# Substitutions in a minibinder against 8-oxo-dGTP diphosphatase

The target was a bacterial 8-oxo-dGTP diphosphatase.

Target sequence: MAERFLQPDGHLHGVVVACQRADGRWLMIRRSSSVPAPLKVCFPGGALDEGEDQETTLVREMQEELGAIVEPIQCVWNHRWPDRALTLWGWLAELKSTTLTPSPDEVHEILWLSETEALSHPDVLPNTDKFLAALRQAMG

Starting minibinder sequence: MDETPEERERRRRILKRRLKELAERLGLAGGELGITEEDIDFIVDNWPLPADATPRQLIKAFIDVAIER

Computed backbone of the complex, before any changes:
Amino acid sequence: MAERFLQPDGHLHGVVVACQRADGRWLMIRRSSSVPAPLKVCFPGGALDEGEDQETTLVREMQEELGAIVEPIQCVWNHRWPDRALTLWGWLAELKSTTLTPSPDEVHEILWLSETEALSHPDVLPNTDKFLAALRQAMG
Amino acid sequence: MDETPEERERRRRILKRRLKELAERLGLAGGELGITEEDIDFIVDNWPLPADATPRQLIKAFIDVAIER
């Protein structure tokens, strides 16, 4: 299982998922106190398993973290750390669920944030601004 | 519950060993992925991973430290 997290290029890959509510706010989370980067604010997401494509990963992670049913729309962003062999992929997705069930082991609270609120949030993870910019361009 | 100092040190030692071994096995040590000894120390000293964290949790910690640092 552990050796299954490297993709064919020998690198780690992860996804972050952006779902927009009708009022323009984004589905974001405050991470639980029990996970790495505790209590930080970010888009939900997770790591790709070996052989898993990004769409399968994002669907699985949204269900696991939030009990959310989502439909992937498009990948709008990536950020590569060449010195770390790590790539993060940013996806626009449609939230199909009306009720969310956050996993308390992973999620402290659900936050519906506008772009401005996310960009100014004191606890937001680095690079959130770049993903938000990509989302704006893809929609615009 | 609160962790005793002895429990904390045991957890830190176990996690440091497990993270180092995982990084080496996956080819991440020595700069290929860029996970350094300093990154591992940061994870162990600053984040609340249990000593029996799953491999997926350890991998996520590597991703999260790359994002944070």

Every structure and every gain, loss or tie in binding described here was computed, not measured.

## 1. Glu68 to Gln

Following the substitution of Glu68 to Gln in its third helix, the binder was predicted to bind about as strongly as the starting design, which remained the reference. Gln kept the side chain's length but removed its negative charge. Neither design could be placed reliably on the target, so no contacts could be compared.

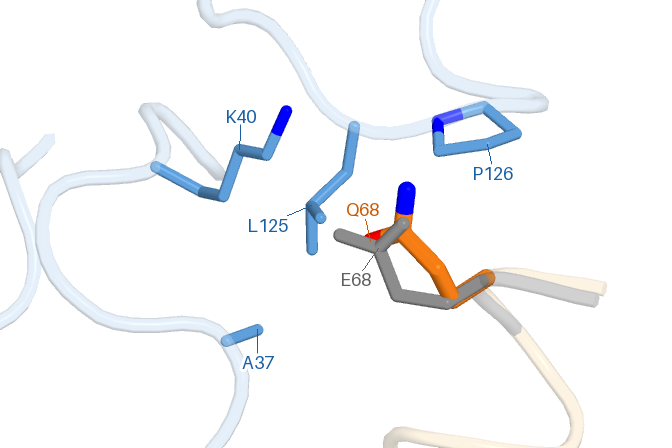
Binder Glu68 to Gln, with the old side chain in gray, the new one in orange, and target Ala37, Lys40, Leu125 and Pro126 in blue. Dashes in these pictures mark polar contacts in a single prediction; a bond that most other predictions lack is treated as absent in the text.

## 2. Trp47 to Phe

The Trp47 to Phe design gave a predicted affinity loss and was dropped. This binder loop position stayed aromatic, but with a smaller ring and no hydrogen-bond donor. With the binding mode uncertain in both designs, the loss could not be traced to a contact.

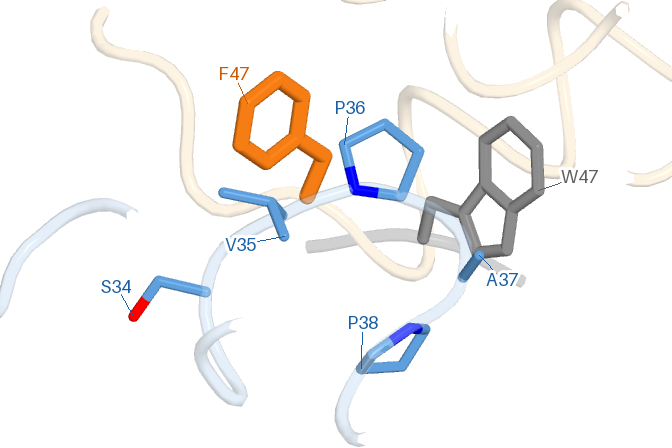
Binder Trp47 to Phe, with the target loop from Ser34 through Pro38.

## 3. Gly34 to Asp and Ile63 to Val

As a result of Gly34 to Asp and Ile63 to Val, predicted affinity decreased, and neither was kept. The first put a charge on a flexible binder loop, and the second shortened a hydrophobic side chain in helix 3. Their effects could not be separated, and there was no dependable complex to inspect.

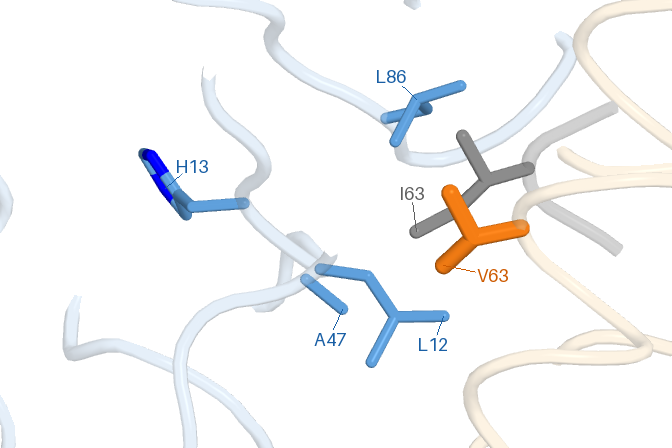
Binder Ile63 to Val, with target Leu12, His13, Ala47 and Leu86.

## 4. Gly31 to Glu

Following Gly31 to Glu, the binder was expected to bind about as strongly as before, and the reference stood. The binder loop appeared to tolerate an acidic side chain in place of glycine, although how the binder met the target remained unresolved.

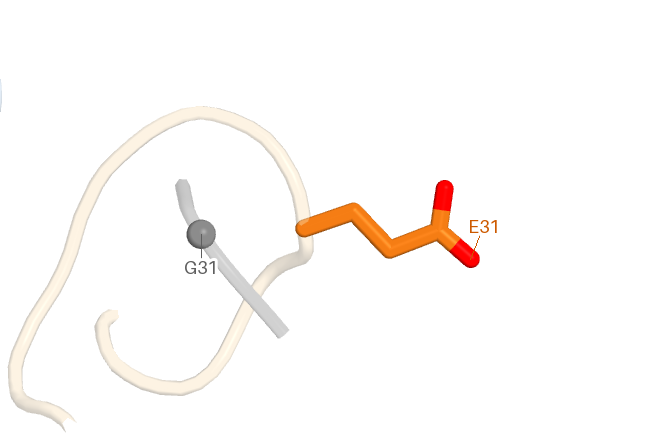
Binder Gly31 to Glu, with no target residue near enough to be drawn.

## 5. Ile67 to Met

The Ile67 to Met design showed a loss in computed affinity and was set aside. A branched hydrophobic residue in binder helix 3 became a longer, more flexible one. Neither design had a trustworthy placement, so contacts offered no explanation.

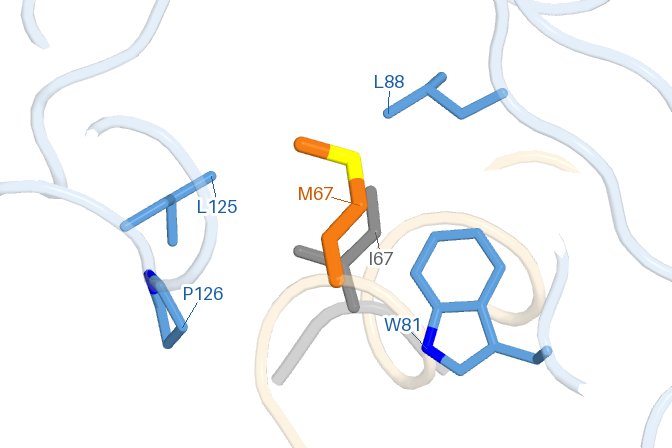
Binder Ile67 to Met, with target Trp81, Leu88, Leu125 and Pro126.

## 6. Gly34 to Phe

As a result of Gly34 to Phe, modelled affinity fell, and the binder kept its glycine. Both designs that replaced this loop residue had now fared worse. The loop may need backbone angles that glycine adopts most easily, but no reliable complex was available to support that inference.

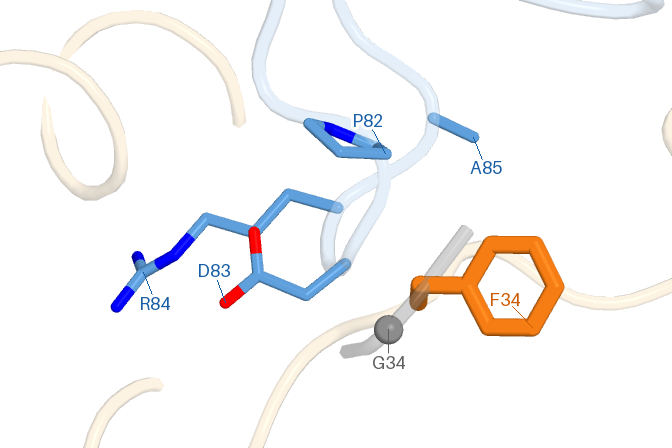
Binder Gly34 to Phe, with target Pro82, Asp83, Arg84 and Ala85.

## 7. Lys60 to Gln and Ile67 to Leu

Following Lys60 to Gln and Ile67 to Leu, predicted binding was about as strong as before, and the starting design stayed the reference. Binder helix 3 lost a positive charge and had a hydrophobic side chain reshaped, still without settling on the target. The substitutions may each have been neutral or may have offset one another.

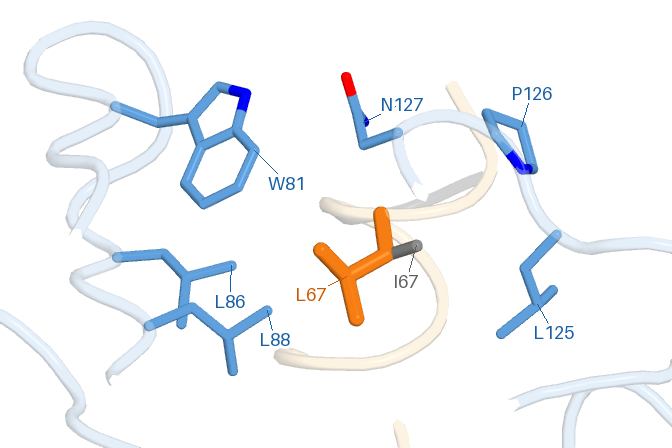
Binder Ile67 to Leu, with target Trp81, Leu86, Leu88, Leu125 and Pro126.

## 8. Leu33 to His

The Leu33 to His design gave a predicted affinity gain and became the reference. For the first time, the binder took up a well-defined position on the target. Its loop residue His33 hydrogen-bonded to the backbone of target Pro82 and rested against target Asp83. A leucine side chain cannot form such a bond, so histidine may have helped fix the binder against the exposed backbone of this target loop.

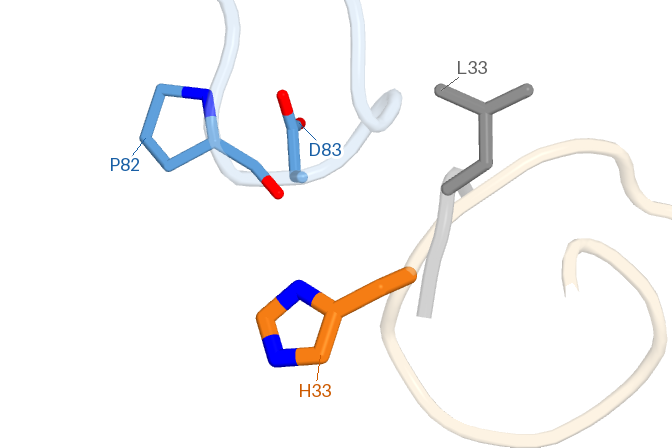
Binder Leu33 to His, with the old binder laid onto the new pose beside target Pro82 and Asp83.

## 9. Asp39 to Glu

As a result of Asp39 to Glu, predicted affinity decreased, and the design was dropped. In the reference, Asp39 in binder helix 2 formed a salt bridge with target Arg84. With Glu, the binder could no longer be placed with confidence. Since the charge was unchanged, the shorter reach of Asp probably suited this pairing better.

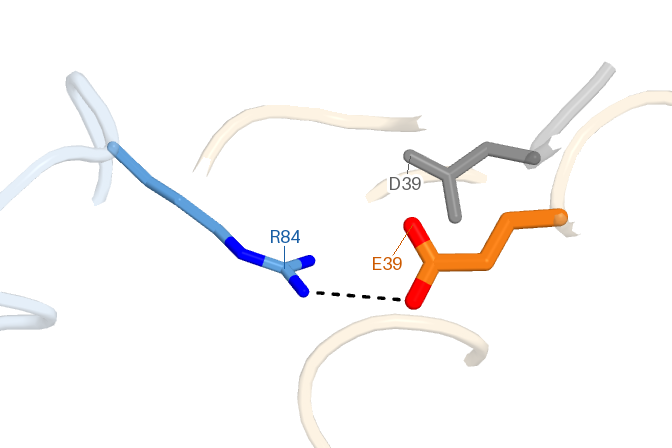
Binder Asp39 to Glu, with target Arg84.

## 10. Arg56 to Lys

Following Arg56 to Lys, the binder was predicted to bind about as strongly as the reference, so Arg was retained. In binder helix 3, Arg56 had formed a salt bridge with target Asp49. Lys paired instead with target Glu61 and Glu64 and lay against target Phe5. Both sat near the like charge of target Arg60. The nearby acidic residues seemed to offer either basic side chain a comparable arrangement.

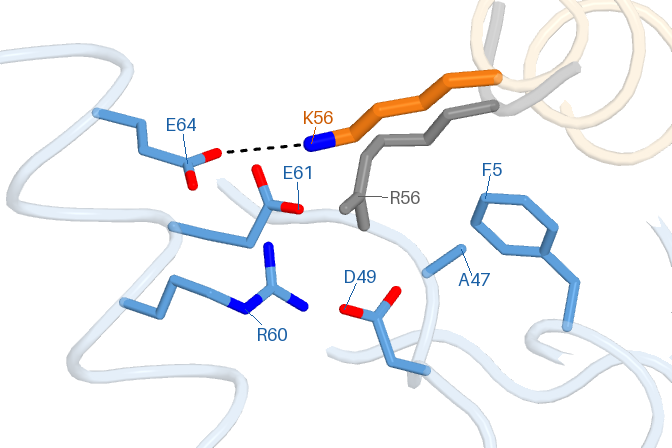
Binder Arg56 to Lys, with target Phe5, Asp49, Arg60, Glu61 and Glu64.

## 11. Ala66 to Ser

The Ala66 to Ser design came out level in predicted affinity and did not replace the reference. Ala66 in binder helix 3 touched target Arg84, and Ser also reached target Leu86. Binder His33 gained packing against target Arg84 and a backbone-to-backbone hydrogen bond with target Ala85. However, the backbone bond from binder Gly34 to target Asp83 was lost, as was the salt bridge from binder Glu68 to target Lys40. These changes may have balanced out.

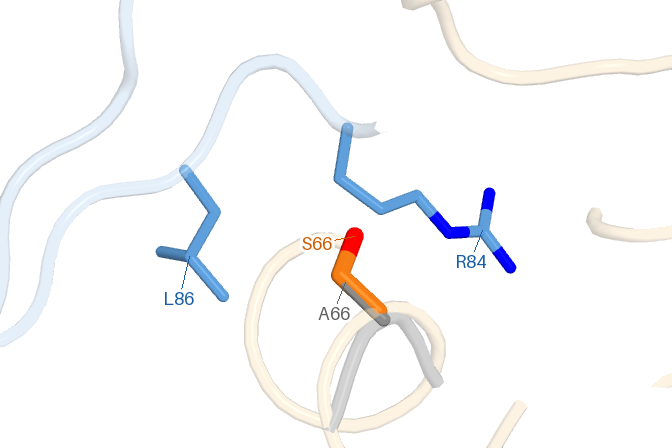
Binder Ala66 to Ser, with target Arg84 and Leu86.

## 12. Lys60 to Glu

As a result of Lys60 to Glu, computed affinity increased, and this charge reversal in binder helix 3 joined His33 in the reference. Lys had formed a salt bridge with target Glu106. Glu instead packed against target Ala47 and hydrogen-bonded to its backbone, close to the like charge of target Glu61. Elsewhere, the backbone of binder Gly34 gained a hydrogen bond to target Arg84, and binder Pro55 met target Met1. Trading a salt bridge for a possible repulsion would ordinarily be costly, so the contacts did not fully explain the gain.

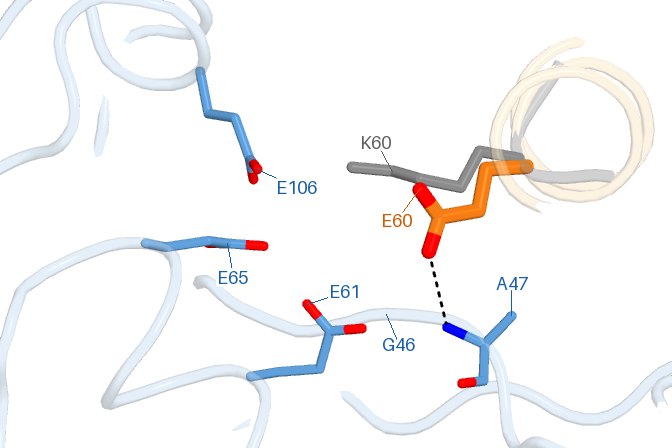
Binder Lys60 to Glu, with target Gly46, Ala47, Glu61, Glu65 and Glu106.

## 13. Asp64 to Met

Following Asp64 to Met, the binder was predicted to bind more strongly, and this design became the reference. Asp64 in binder helix 3 had formed a salt bridge with target Arg31 and touched target Pro36. Met spread across target Arg31, Pro36, Ala37 and Leu125, a largely nonpolar surface that probably suited a flexible hydrophobic side chain better than a short, charged one.

Binder Glu60 took over the salt bridge with target Arg31, met target Pro36 and no longer sat near target Glu61, which may also have helped. Binder Ala66 gained contact with target Leu86, while binder Glu68 lost contact with target Ala37.

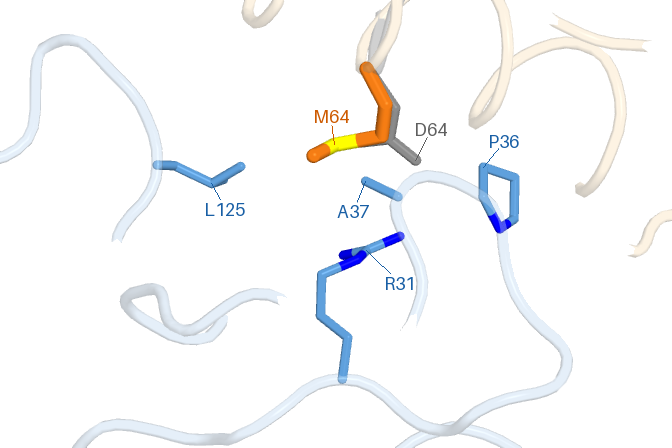
Binder Asp64 to Met, with target Arg31, Pro36, Ala37 and Leu125.

## 14. Pro55 to Lys

The Pro55 to Lys design roughly matched the reference in predicted affinity and was not carried forward. Pro55 in binder helix 3 had no persistent target contact in this reference. Lys formed a salt bridge with target Glu3 and leaned on target Phe5. These contacts brought no evident benefit, perhaps because ordering and partly desolvating a lysine cost as much as they returned.

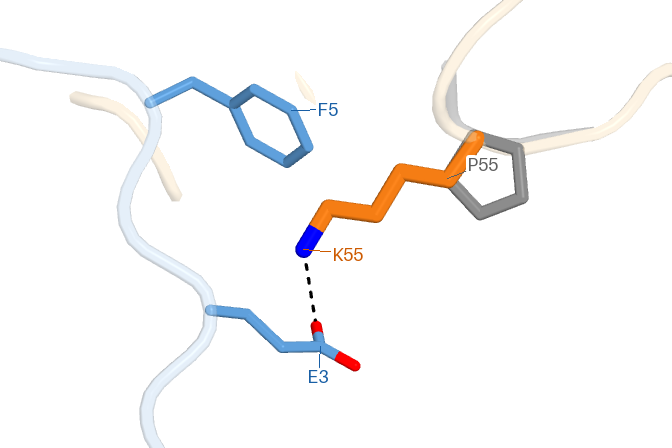
Binder Pro55 to Lys, with target Glu3 and Phe5.

## 15. Asp39 to Ser and Glu68 to Arg

As a result of Asp39 to Ser and Glu68 to Arg, predicted affinity decreased, and both were discarded. In binder helix 2, Ser39 lost the salt bridge with target Arg84 and found no lasting replacement. In helix 3, Glu68 had paired with target Lys40 and packed against target Leu125, whereas Arg only grazed target Pro126.

Binder Gly34 also lost its backbone hydrogen bonds to target Asp83 and Arg84, and binder Glu60 came away from target Pro36. Depriving basic target residues of their acidic partners was a plausible cause, though neither substitution was tested alone.

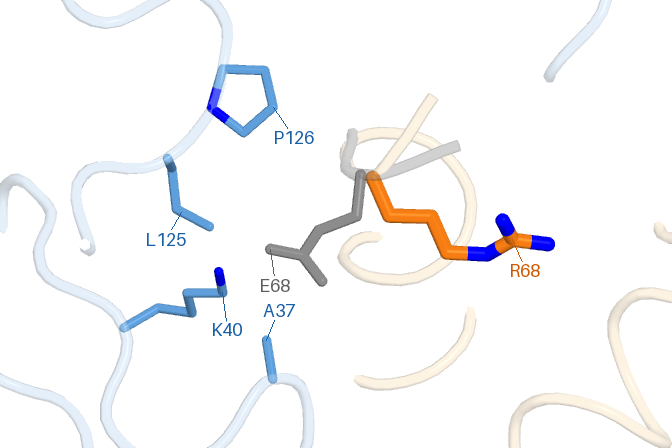
Binder Glu68 to Arg, with target Ala37, Lys40, Leu125 and Pro126.

## 16. Ala61 to Leu and Ile63 to Ala

Following Ala61 to Leu and Ile63 to Ala, both in helix 3, the binder was predicted to bind far more weakly, and the reference stood. Binder Leu61 touched target Pro36, as Ala had. Binder Ile63 had nestled against target Leu12, Ala47 and Leu86, but Ala scarcely reached those leucines.

Packing also disappeared between binder Arg25 and target Ala2, binder Pro48 and target Val35, and binder Met64 and target Ala37, although the backbone of binder Ala66 gained a hydrogen bond to target Trp81. Leaving a hydrophobic patch unfilled could explain the large loss, but crowding by binder Leu61 could not be excluded.

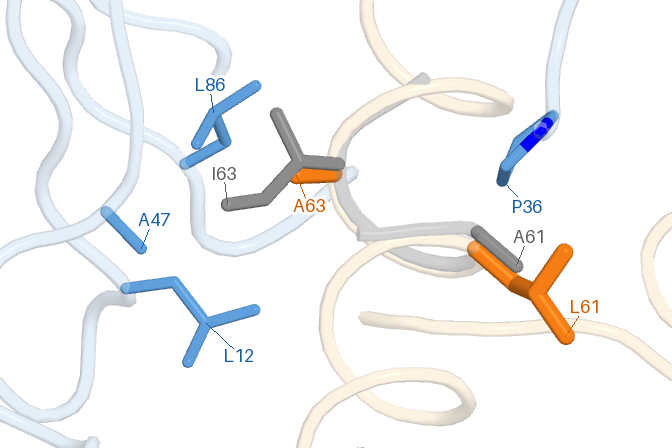
Binder Ile63 to Ala and Ala61 to Leu, with target Leu12, Pro36, Ala47 and Leu86.

## 17. Gly34 to Leu and Trp47 to Val

The design combining Gly34 to Leu and Trp47 to Val, both in binder loops, gave a large predicted affinity loss and was dropped. The Gly34 backbone had hydrogen-bonded to target Asp83 and Arg84, which Leu merely brushed. Trp47 had covered target Pro36, Ala37 and Pro38, of which Val reached only Pro36.

Binder Glu60 also left target Arg31 and Pro36 and moved near the like charge of target Glu61, while binder Val65 lost a backbone hydrogen bond to target Arg84. Broad aromatic rings stack well on proline, and glycine permits close backbone approaches, so either substitution could have contributed. This agreed with the losses in designs 2 and 6, where each position was changed alone.

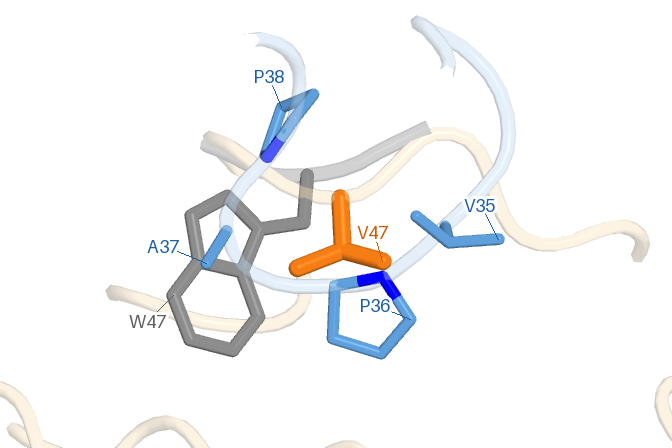
Binder Trp47 to Val, with target Val35, Pro36, Ala37 and Pro38.

## 18. Glu60 to Asn

With Glu60 to Asn, predicted affinity held, and the reference kept Glu. In binder helix 3, Glu60 had formed a salt bridge with target Arg31 and packed against target Pro36, while the shorter, neutral Asn made only glancing contact with them. The salt bridge therefore seemed dispensable, and the gain in design 12 may have owed more to removing Lys than to adding an acid.

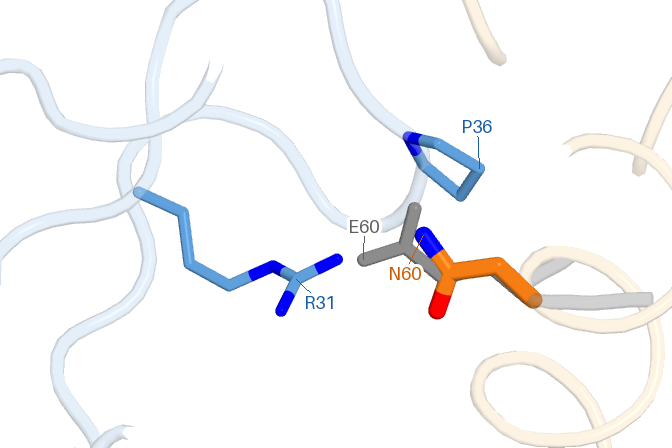
Binder Glu60 to Asn, with target Arg31 and Pro36.

## 19. Gln57 to Met and Ala66 to Ser

Following Gln57 to Met and Ala66 to Ser, both in helix 3, the binder was predicted to bind more strongly and became the reference. Binder Gln57 had only skimmed target Pro36, whereas Met packed against its nonpolar ring. Binder Ser66 kept the contacts Ala had made with target Arg84 and Leu86.

As in design 11, binder His33 gained packing against target Arg84 and a backbone bond with target Ala85, while binder Gly34 lost its backbone bond with target Asp83. Binder Ile67 also reached target Pro126, and binder Pro48 left target Val35. Ser66 alone had been neutral on an earlier reference, but Met57 was never tested alone, so the gain could be assigned only to the pair.

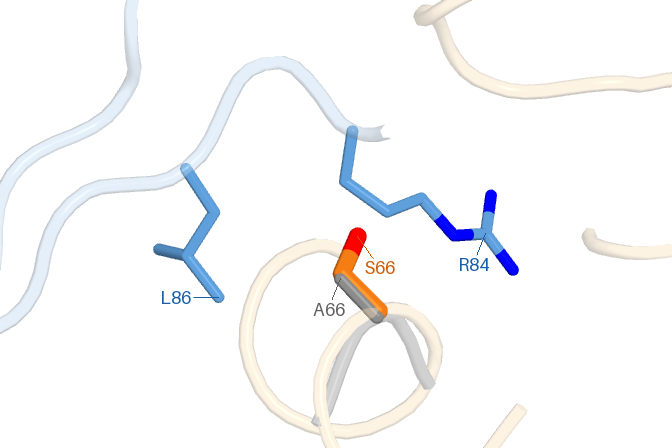
Binder Ala66 to Ser, with target Arg84 and Leu86.

## The final design

Design 19 was the best overall, carrying Leu33 to His, Gln57 to Met, Lys60 to Glu, Asp64 to Met and Ala66 to Ser. It was predicted to bind far more strongly than the starting design, with a confidently modelled interface.

Final sequence: MDETPEERERRRRILKRRLKELAERLGLAGGEHGITEEDIDFIVDNWPLPADATPRMLIEAFIMVSIER

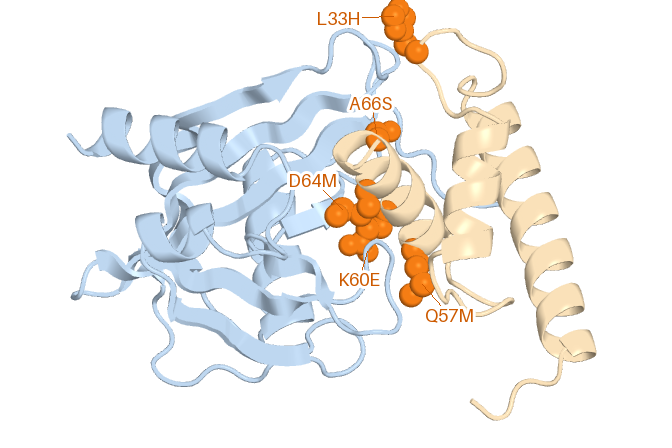
The whole final complex, with the target in pale blue, the binder in pale orange and the side chains that differ from the start as orange spheres.

## What the predictions favor for this target

The predictions favored hydrophobic side chains along binder helix 3. Ile63 lay against target Leu12, Ala47 and Leu86, and binder Ile67 against target Trp81, Leu86 and Pro126. Target Pro36 was a focus of packing, surrounded by binder Leu49, Met57, Ala61, Met64 and the large ring of Trp47. Binder Leu26, Leu28 and Ile59 added nonpolar contacts near the target's N terminus but were never varied.

Along the target loop from Pro82 through Ala85, the predictions favored polar partners: a hydrogen-bonding His at binder position 33, a flexible Gly beside it, and a short acid at 39 facing target Arg84. An acid at binder position 68 complemented target Lys40, though its own contribution was uncertain. Other binder positions were more tolerant, with Pro or Lys accepted at 55, Arg or Lys at 56, Glu or Asn at 60, and Ala or Ser at 66.

The predictions argued against replacing binder Gly34, shrinking Trp47, lengthening Asp39, or keeping Lys at 60 or Asp at 64. Evidence against shrinking Ile63 or putting Arg at 68 came only from paired substitutions, and evidence against Met at 67 only from a design of uncertain placement. Salt bridges alone were a poor guide to predicted affinity, and matching the target's nonpolar patches and exposed backbone appeared more rewarding.